# Recognizing the HSR domain of interferon-induced protein 75

The HSR domain of Mus caroli interferon-induced protein 75 poses a mixed chemical problem. Its helices display arginines beside leucines and aromatic rings, so an antibody must cover nonpolar surface while accommodating charges that are costly to remove from water. Every structure and outcome here is a model's prediction, and experiments might show otherwise.

Target: MFTLTKALEKALLQHFIYMKVNIAYAINKSFPFFETLRDNSFITERMYKESLEACQNLVPLSKVVHNILTSLEQTFQPSVLLTLFSQVNLREYPSLVAIFRSFRNVGY

Starting antibody Fv: VH: EVQLVQSGAEVKKPGSSVKVSCKASGYTFTDSEIHWVRQAPGQGLEWIGEIDPEDDSTNYNQKFKDRATLTVDKSTSTAYMELSSLRSEDTAVYYCARDDILGDSYFTADIWGQGTLVTVSS VL: DIQMTQSPSSVSASVGDRVTITCKASQGILIYLAWYQQKPGKSPKLLIYAAGNLYSGVPSRFSDSGSGTDFTLTISSLQPEDFATYFCQQNFRIPWTFGGGTKVEIK

Here is the predicted structure of the unmutated complex.
Amino acid sequence: MFTLTKALEKALLQHFIYMKVNIAYAINKSFPFFETLRDNSFITERMYKESLEACQNLVPLSKVVHNILTSLEQTFQPSVLLTLFSQVNLREYPSLVAIFRSFRNVGY
Amino acid sequence: EVQLVQSGAEVKKPGSSVKVSCKASGYTFTDSEIHWVRQAPGQGLEWIGEIDPEDDSTNYNQKFKDRATLTVDKSTSTAYMELSSLRSEDTAVYYCARDDILGDSYFTADIWGQGTLVTVSS
Amino acid sequence: DIQMTQSPSSVSASVGDRVTITCKASQGILIYLAWYQQKPGKSPKLLIYAAGNLYSGVPSRFSDSGSGTDFTLTISSLQPEDFATYFCQQNFRIPWTFGGGTKVEIK
């Protein structure tokens, strides 16, 4: 029997994929986006260091972020949304607020 | 000081409509959503809907979708909730509440109006 | 809609007692749970938001625990001013839904 929790997880993933570019453009500075993901074990120390190095080598930040979001998509856990839309991230990246609100309506 | 001040109590007949006002002060009105919640006497809380004053977008509880209308007037920093086709079961205290998106409460309703009693009786 | 089941419906306790109120969601809501206090004739007041975060000005005797579906509000040492009804609320998804309330009576 299909559960409502499974259906919601699928809908959240589909919406996350849909919003990846919007999220990437909302991340307009590196700190604390990468640090909150690393500290909560959503990205490895290697991924963290490679992302910071890419930024230091002048890869556009939105591209580096989009690459991270693509990795999160492949291992998607709904709990990543807690980190991505944490209070600190919403304060530091106000453009995330509208994106976060769009997740509340998924499947309604 | 952040405040939501609501209009006064109303007595209405079945089949009529009521419009409750909620005047915001002490913050930038368009930075927060306004939610409407009601509480029947001795009962729990029931969400009616939300409105974003920035773009007038709304979401309604499906129970009220056909009878409730949420609007704002940005020039007066005032939100309105209109409920039509009133029934005795609509007798309740109606609250407005703001959603503190970037503040201390992480998009949770932190400031509530004082409530407006709407009594529906023949 | 997400159903919020709150228990007990009432509790009678003495000043200084530890009071525990539980709230269960019909499906997962991650940490998007708030607790409110409401006194007779007054509007609700926010105590705790996003499961575990104490609202500004709320005494430290209030805390919560839980995630997912099962949440608990604790008042570590009940004070006379804590006589009130307490509600949980999920803001994970619309429509917002509330628990039925727990009336705390001080003996």
């Amino acid at each position: 029997m299909f559960t409502l929790t499974k259906a919601l997880e699928k809908a959240l993933l589909q919406h996350f994929i849909y919003m990846k570019v919007n999220i990437a453009y909302a991340i307009n500075k590196s700190f604390p986006f990468f640090e909150t993901l690393r500290d909560n074990s959503f990205i490895t120390e290697r991924m963290y260091k490679e992302s910071l190095e890419a930024c230091q080598n002048l890869v556009p930040l939105s591209k580096v972020v989009h690459n991270i979001l693509t990795s999160l998509e492949q291992t998607f856990q709904p709990s990543v949304l807690l980190t991505l839309f944490s209070q600190v991230n919403l304060r530091e990246y106000p453009s995330l607020v509208a994106i976060f609100r769009s997740f509340r309506n998924v499947g309604y | 000081e952040v405040q939501l001040v609501q209009s006064g109590a109303e007595v209405k007949k079945p089949g009529s409509s009521v419009k409750v006002s909620c005047k915001a002060s002490g913050y930038t009105f368009t930075d927060s959503e306004i939610h409407w919640v009601r509480q029947a006497p001795g009962q729990g809380l029931e969400w009616i809907g939300e409105i974003d004053p920035e773009d007038d977008s709304t979401n309604y509880n499906q129970k009220f979708k056909d009878r409730a209308t949420l609007t704002v007037d940005k020039s007066t920093s005032t939100a309105y909730m209109e409920l039509s086709s009133l029934r005795s079961e609509d007798t309740a205290v109606y609250y407005c509440a703001r959603d503190d998106i970037l503040g201390d409460s992480y998009f949770t309703a932190d400031i509530w109006g004082q409530g407006t009693l709407v009594t529906v009786s023949s | 809609d997400i159903q919020m089941t709150q228990s007990p419906s009432s509790v009678s306790a003495s000043v200084g007692d530890r009071v525990t109120i539980t709230c269960k969601a019909s499906q997962g809501i991650l940490i998007y749970l708030a607790w409110y206090q409401q006194k007779p004739g007054k509007s609700p007041k926010l105590l705790i938001y996003a499961a575990g975060n104490l609202y500004s000005g709320v005494p430290s005797r209030f805390s919560d625990s839980g995630s997912g579906t099962d949440f608990t509000l604790t008042i570590s040492s009940l004070q006379p001013e804590d006589f009130a009804t307490y509600f949980c609320q999920q803001n994970f998804r619309i429509p917002w839904t509330f628990g039925g309330g727990t009336k705390v009576e001080i003996k």

HC and LC mark the antibody's heavy and light chains, each numbered sequentially, and unmarked residues belong to the target. The parent is the best design so far.

## 1. HC 33 and LC 31

HC glutamate 33 to phenylalanine replaces an acid paired with Arg101 and Arg104, and LC isoleucine 31 to threonine alters a contact with Leu82. Predicted affinity is slightly lower, and the parent stays. HC Phe33 rests against Arg101 without the salt bridges, and LC Thr31 only grazes Leu82.

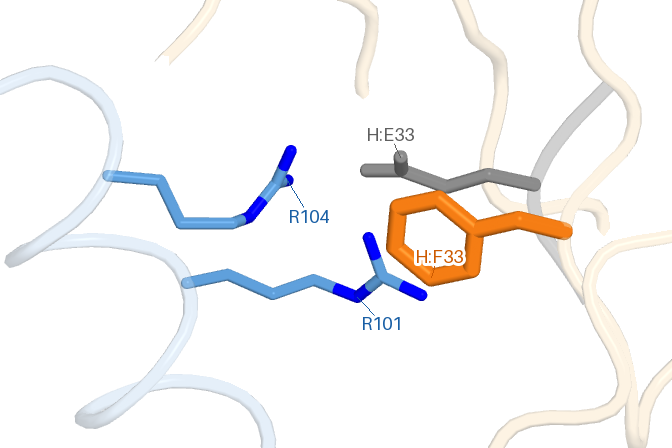
HC glutamate 33 to phenylalanine near Arg101 and Arg104, with the old side chain gray, the new orange and the target blue. Throughout, dashed lines are the polar contacts of just the one model drawn; the text goes by what most predictions agree on, which may be fewer bonds.

## 2. HC 99, HC 106 and LC 96

HC aspartate 99 to tryptophan replaces a partner of Arg101, and HC tyrosine 106 to serine removes a ring lying on Ser86, Gln87 and Leu90. LC tryptophan 96 to tyrosine changes a residue without steady contact. The variant scores far below the parent and is dropped. Its placement is too uncertain to explain why.

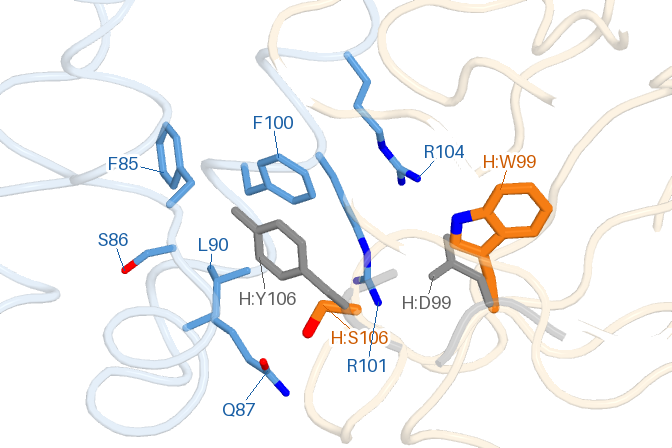
HC tyrosine 106 to serine and HC aspartate 99 to tryptophan, with Gln87, Leu90 and Arg101.

## 3. HC 99 and LC 93

HC aspartate 99 to glutamate lengthens the acid facing Arg101. LC arginine 93 to isoleucine replaces a residue touching Leu8 and the Val106 backbone. Computed binding goes up slightly, and both are kept. HC Glu99 bridges Arg101 and Arg104, while LC Ile93 leans on Arg104. Longer reach or reduced positive charge may help.

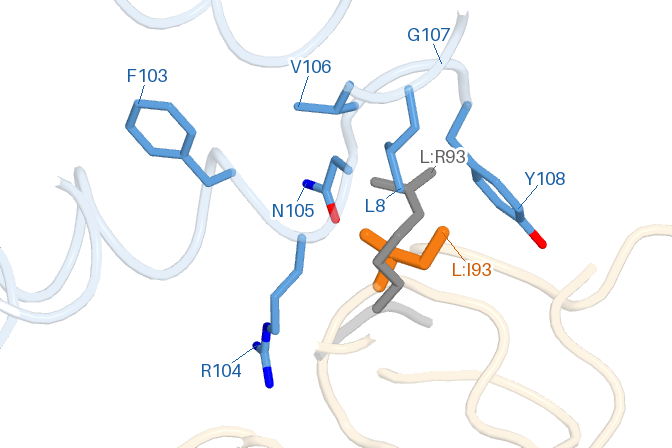
LC arginine 93 to isoleucine near Leu8, Arg104 and Val106.

## 4. HC 33

HC glutamate 33 to phenylalanine, now alone, removes a salt bridge to Arg104. Predicted affinity is about unchanged, so the parent stands. The ring meets Arg101, suggesting that packing offsets the lost charge pair.

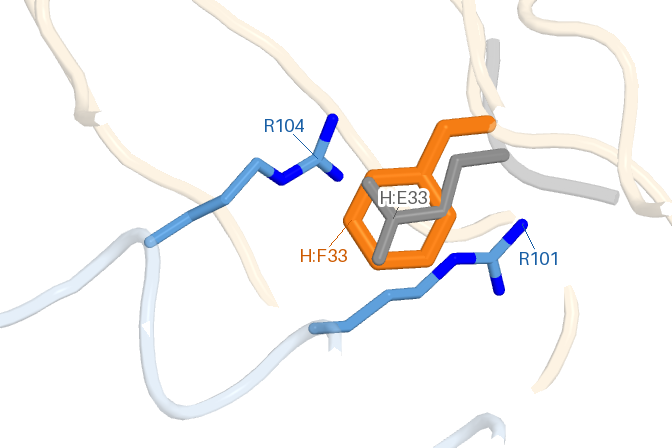
HC glutamate 33 to phenylalanine beside Arg101 and Arg104.

## 5. LC 91

LC asparagine 91 to tyrosine enlarges a residue that scarcely reaches Arg104. The variant scores about level with the parent and is not kept. The tyrosine is equally marginal, so its bulk apparently adds little.

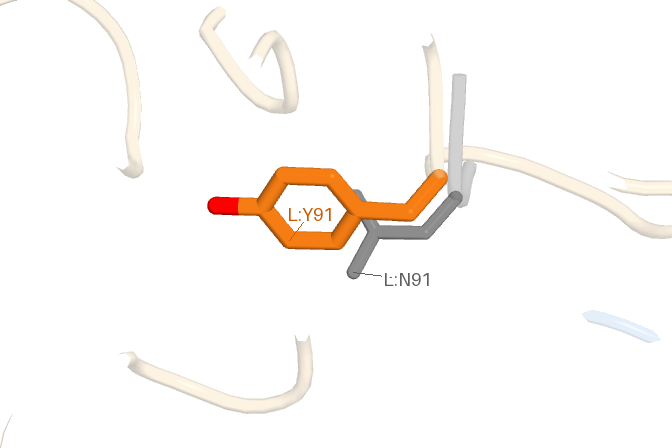
LC asparagine 91 to tyrosine, with no target residue near enough to draw.

## 6. HC 33, HC 107 and LC 94

HC glutamate 33 to tyrosine gives up the Arg104 bridge. HC phenylalanine 107 to leucine trims a residue touching Leu90, Val97, Phe100 and Arg101, and LC isoleucine 94 to leucine reshapes one against Arg104 and Asn105. The variant is predicted to bind better and becomes the parent.

HC Tyr33 lies against Arg101, HC Leu107 retains Phe100 and Arg101, and LC Leu94 reaches Tyr108 while keeping its backbone hydrogen bond to Arg104. The fit may be better, but no single substitution can be credited.

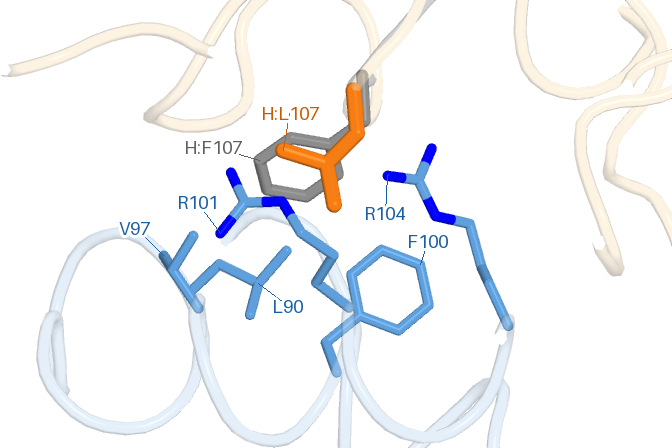
HC phenylalanine 107 to leucine among Leu90, Val97, Phe100 and Arg101.

## 7. HC 104, HC 106 and LC 94

HC aspartate 104 to threonine removes a salt bridge to Arg91, and HC tyrosine 106 to leucine replaces the ring on Ser86, Gln87 and Leu90. LC leucine 94 to tyrosine adds bulk beside Arg104 and Tyr108. Computed binding goes down, and the parent remains. LC Tyr94 gains Asn105, but HC Thr104 and HC Leu106 engage only Gln87, so the heavy-chain losses plausibly dominate.

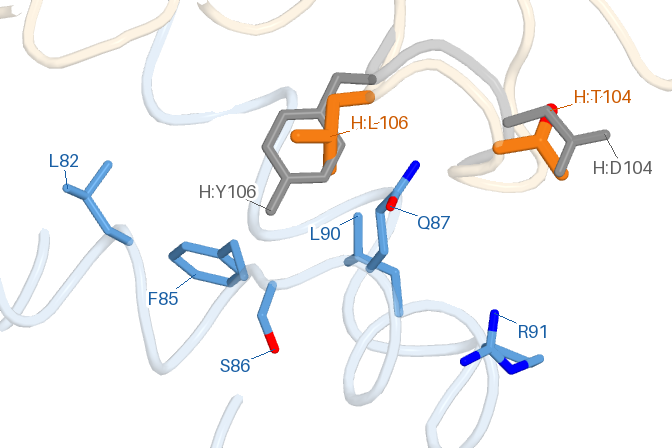
HC tyrosine 106 to leucine and HC aspartate 104 to threonine near Gln87, Leu90 and Arg91.

## 8. HC 33 and HC 106

HC tyrosine 33 to phenylalanine alters the ring on Arg101, while HC tyrosine 106 to leucine removes a hydrogen bond to the Gln87 backbone. Predicted affinity is far lower, and neither is kept. HC Phe33 still meets Arg101, and HC Leu106 touches Gln87 and Leu90 but not Ser86. Either tyrosine may supply something its nonpolar replacement cannot.

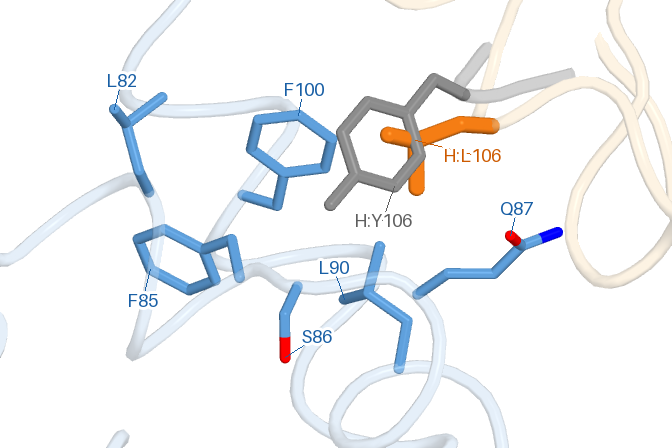
HC tyrosine 106 to leucine beside Ser86, Gln87 and Leu90.

## 9. HC 103

HC glycine 103 to aspartate adds a side chain where the antibody backbone hydrogen-bonds to Gln87. The variant is expected to be a much weaker binder and is discarded. No reliable bound arrangement emerges, though the loop may need glycine's small size or conformational freedom.

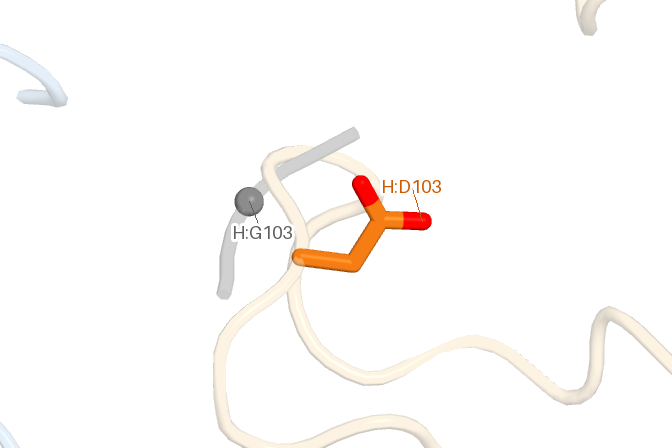
HC glycine 103 to aspartate, with the parent laid onto the variant's pose and no target residue near enough to draw.

## 10. HC 33

HC tyrosine 33 to tryptophan broadens the ring against Arg101. Predicted affinity is higher, and the substitution carries forward. The indole also touches Val97, while HC Glu50, HC Asp52 and HC Ser57 gain polar contacts with Arg101. A broad aromatic face suits arginine's flat cationic group and may position it for these partners.

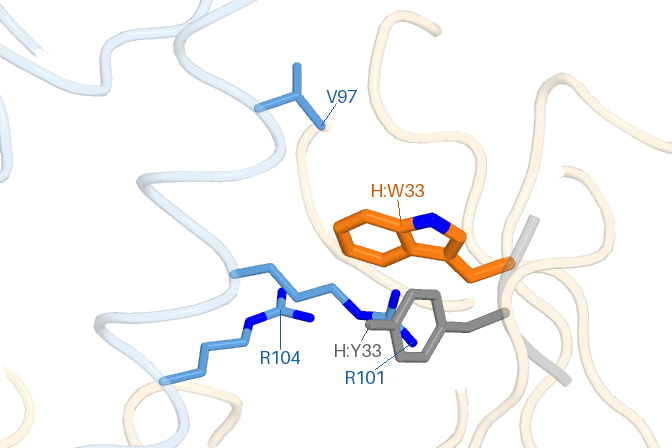
HC tyrosine 33 to tryptophan near Val97, Arg101 and Arg104.

## 11. HC 33

HC tryptophan 33 to phenylalanine shrinks the ring spanning Val97 and Arg101. The variant is predicted to bind worse, so tryptophan stays. HC Phe33 reaches only Arg101, and HC Ser57 loses its hydrogen bonds to that arginine, supporting a role for ring size.

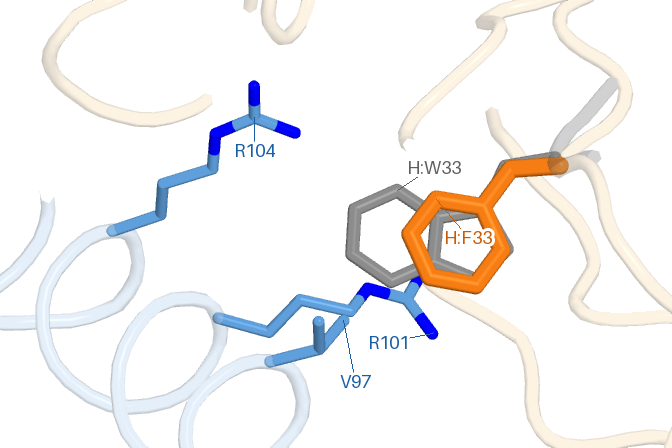
HC tryptophan 33 to phenylalanine beside Val97 and Arg101.

## 12. HC 107, LC 92 and LC 93

HC leucine 107 to valine shortens a residue on Leu90 and Phe100. LC phenylalanine 92 to glutamate replaces a contact with Leu4, and LC isoleucine 93 to phenylalanine enlarges one with Leu8 and Arg104. Computed binding goes down sharply, and the parent is retained.

HC Val107 loses Leu90, LC Glu92 leaves Leu4 and merely brushes Arg104, and LC Phe93 exchanges Arg104 for Leu12. Lost nonpolar packing is a possible cause.

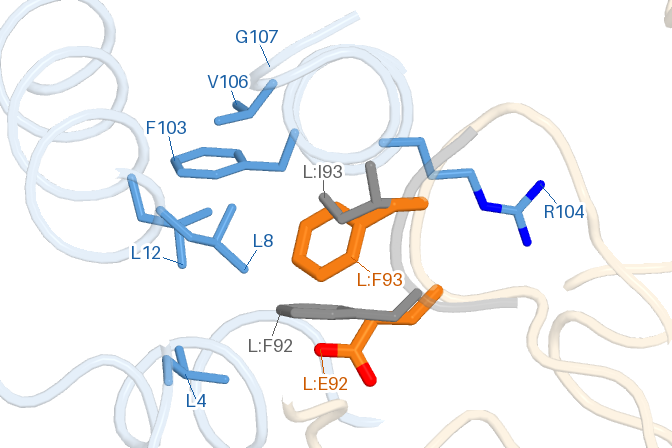
LC isoleucine 93 to phenylalanine and LC phenylalanine 92 to glutamate near Leu4, Leu8, Leu12 and Arg104.

## 13. HC 33 and HC 99

HC tryptophan 33 to aspartate removes the ring on Val97 and Arg101, and HC glutamate 99 to tyrosine removes an acid paired with Arg104. The variant scores far below the parent, which stays. HC Asp33 bridges Arg101, but HC Tyr99 hardly engages Phe100 or Arg104. The aromatic and acidic positions do not appear interchangeable.

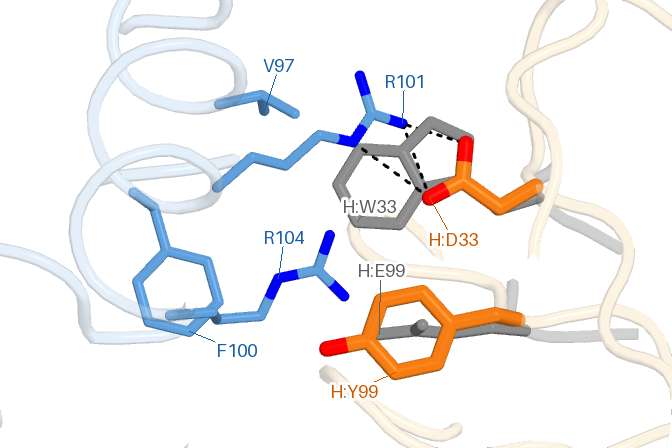
HC tryptophan 33 to aspartate and HC glutamate 99 to tyrosine near Arg101 and Arg104.

## 14. HC 33 and LC 94

HC tryptophan 33 to glutamate replaces the same ring, and LC leucine 94 to isoleucine shifts a branch beside Arg104 and Tyr108. Predicted affinity is much lower, and both are dropped. LC Ile94 trades packing against Arg104 for Asn105. HC Glu33 pairs with Arg101, but HC Glu50 and HC Ser57 release it, probably a poor exchange.

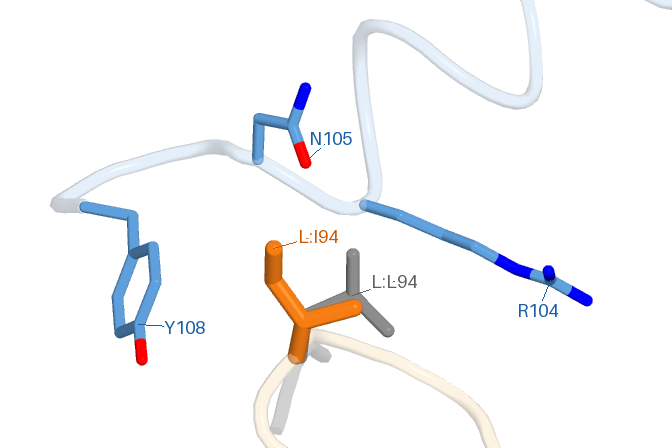
LC leucine 94 to isoleucine near Arg104, Asn105 and Tyr108.

## 15. HC 33, HC 57 and LC 94

HC tryptophan 33 to glutamate and HC serine 57 to glutamate alter partners of Arg101, while LC leucine 94 to valine shortens a neighbor of Arg104 and Tyr108. The variant is expected to be a far weaker binder and is set aside. LC Val94 preserves those contacts and HC Glu33 bridges Arg101, but HC Glu57 finds no steady partner. Extra charge seems unable to replace the indole and the serine's hydrogen bonds.

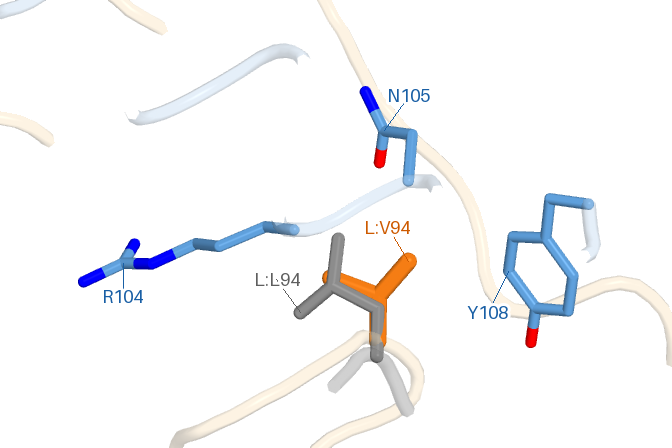
LC leucine 94 to valine near Arg104, Asn105 and Tyr108.

## 16. LC 31

LC isoleucine 31 to threonine makes a residue on Leu82 smaller and more polar. Computed binding goes up, giving a new parent. LC Thr31 only skims Leu82, but LC Leu30 gains Pro78 and Ser79, and LC Gly28 forms a backbone hydrogen bond with Thr3. The loop may settle more favorably. Variant 1 paired this substitution with HC Phe33 and slipped slightly, so the benefit probably depends on context.

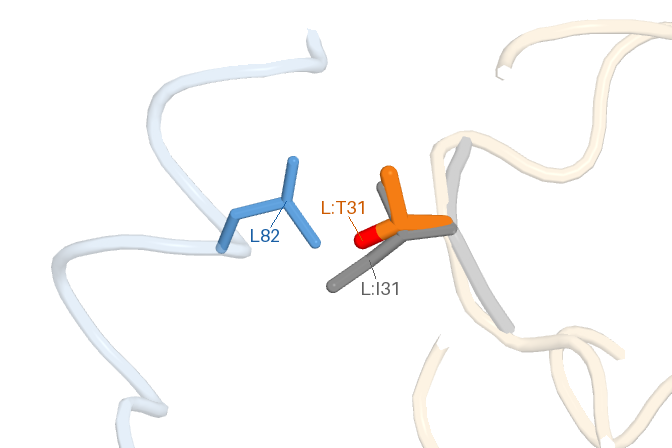
LC isoleucine 31 to threonine beside Leu82.

## 17. HC 33 and HC 107

HC tryptophan 33 to glutamate replaces the ring on Arg101, and HC leucine 107 to phenylalanine enlarges the residue on Leu90 and Phe100. The variant is predicted to bind worse, and the parent stands. HC Glu33 bridges Arg101 and Arg104, while HC Phe107 keeps its packing but lacks leucine's backbone hydrogen bond to Arg104. Losing either that bond or the indole could be responsible.

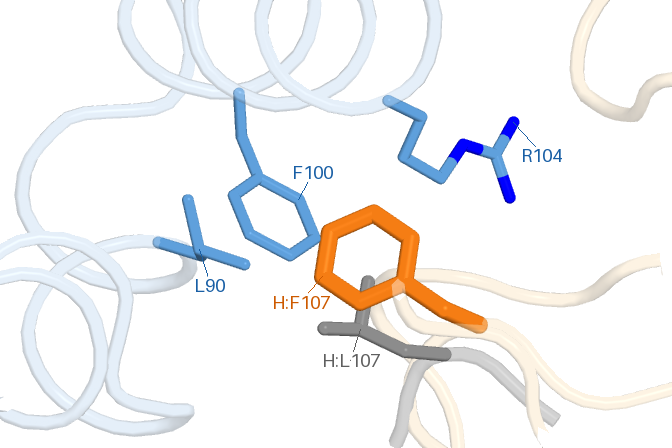
HC leucine 107 to phenylalanine near Leu90, Phe100 and Arg104.

## What the target asks of a binder

Variant 16 is the best design, with predicted affinity far higher than the start's. It carries HC Trp33, HC Glu99, HC Leu107, LC Thr31, LC Ile93 and LC Leu94.

Final sequence: VH: EVQLVQSGAEVKKPGSSVKVSCKASGYTFTDSWIHWVRQAPGQGLEWIGEIDPEDDSTNYNQKFKDRATLTVDKSTSTAYMELSSLRSEDTAVYYCAREDILGDSYLTADIWGQGTLVTVSS VL: DIQMTQSPSSVSASVGDRVTITCKASQGILTYLAWYQQKPGKSPKLLIYAAGNLYSGVPSRFSDSGSGTDFTLTISSLQPEDFATYFCQQNFILPWTFGGGTKVEIK

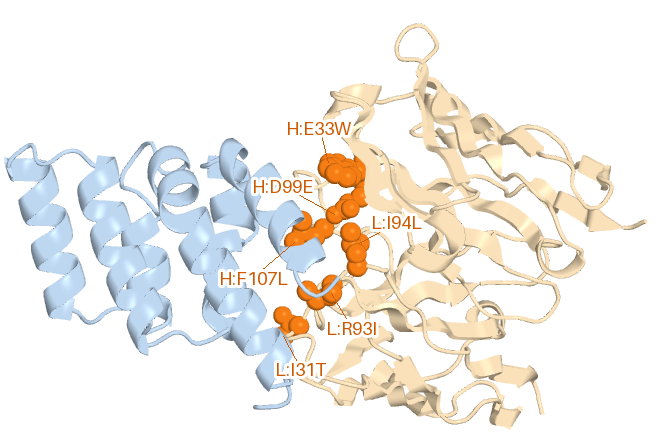
The final complex, with the target pale blue, the antibody pale orange and the substituted side chains as orange spheres.

The predictions favor meeting the target's arginines with both an aromatic face and well-placed acids: HC Trp33 and HC Glu50 at Arg101, and HC Glu99 at Arg104. Single substitutions support tryptophan over smaller rings at HC 33, glycine over aspartate at HC 103 beside Gln87 and, in this background, threonine at LC 31 near Leu82.

Combined substitutions give less direct support for HC Tyr106 along Phe85 to Gln87, and for aliphatic residues elsewhere: HC Leu107 on Leu90 and Phe100, LC Ile93 on Leu8 and Arg104, and LC Leu94 on Arg104 and Tyr108. The predictions argue against giving up HC Tyr106 or exchanging HC Trp33 for an acid, even one that forms a salt bridge.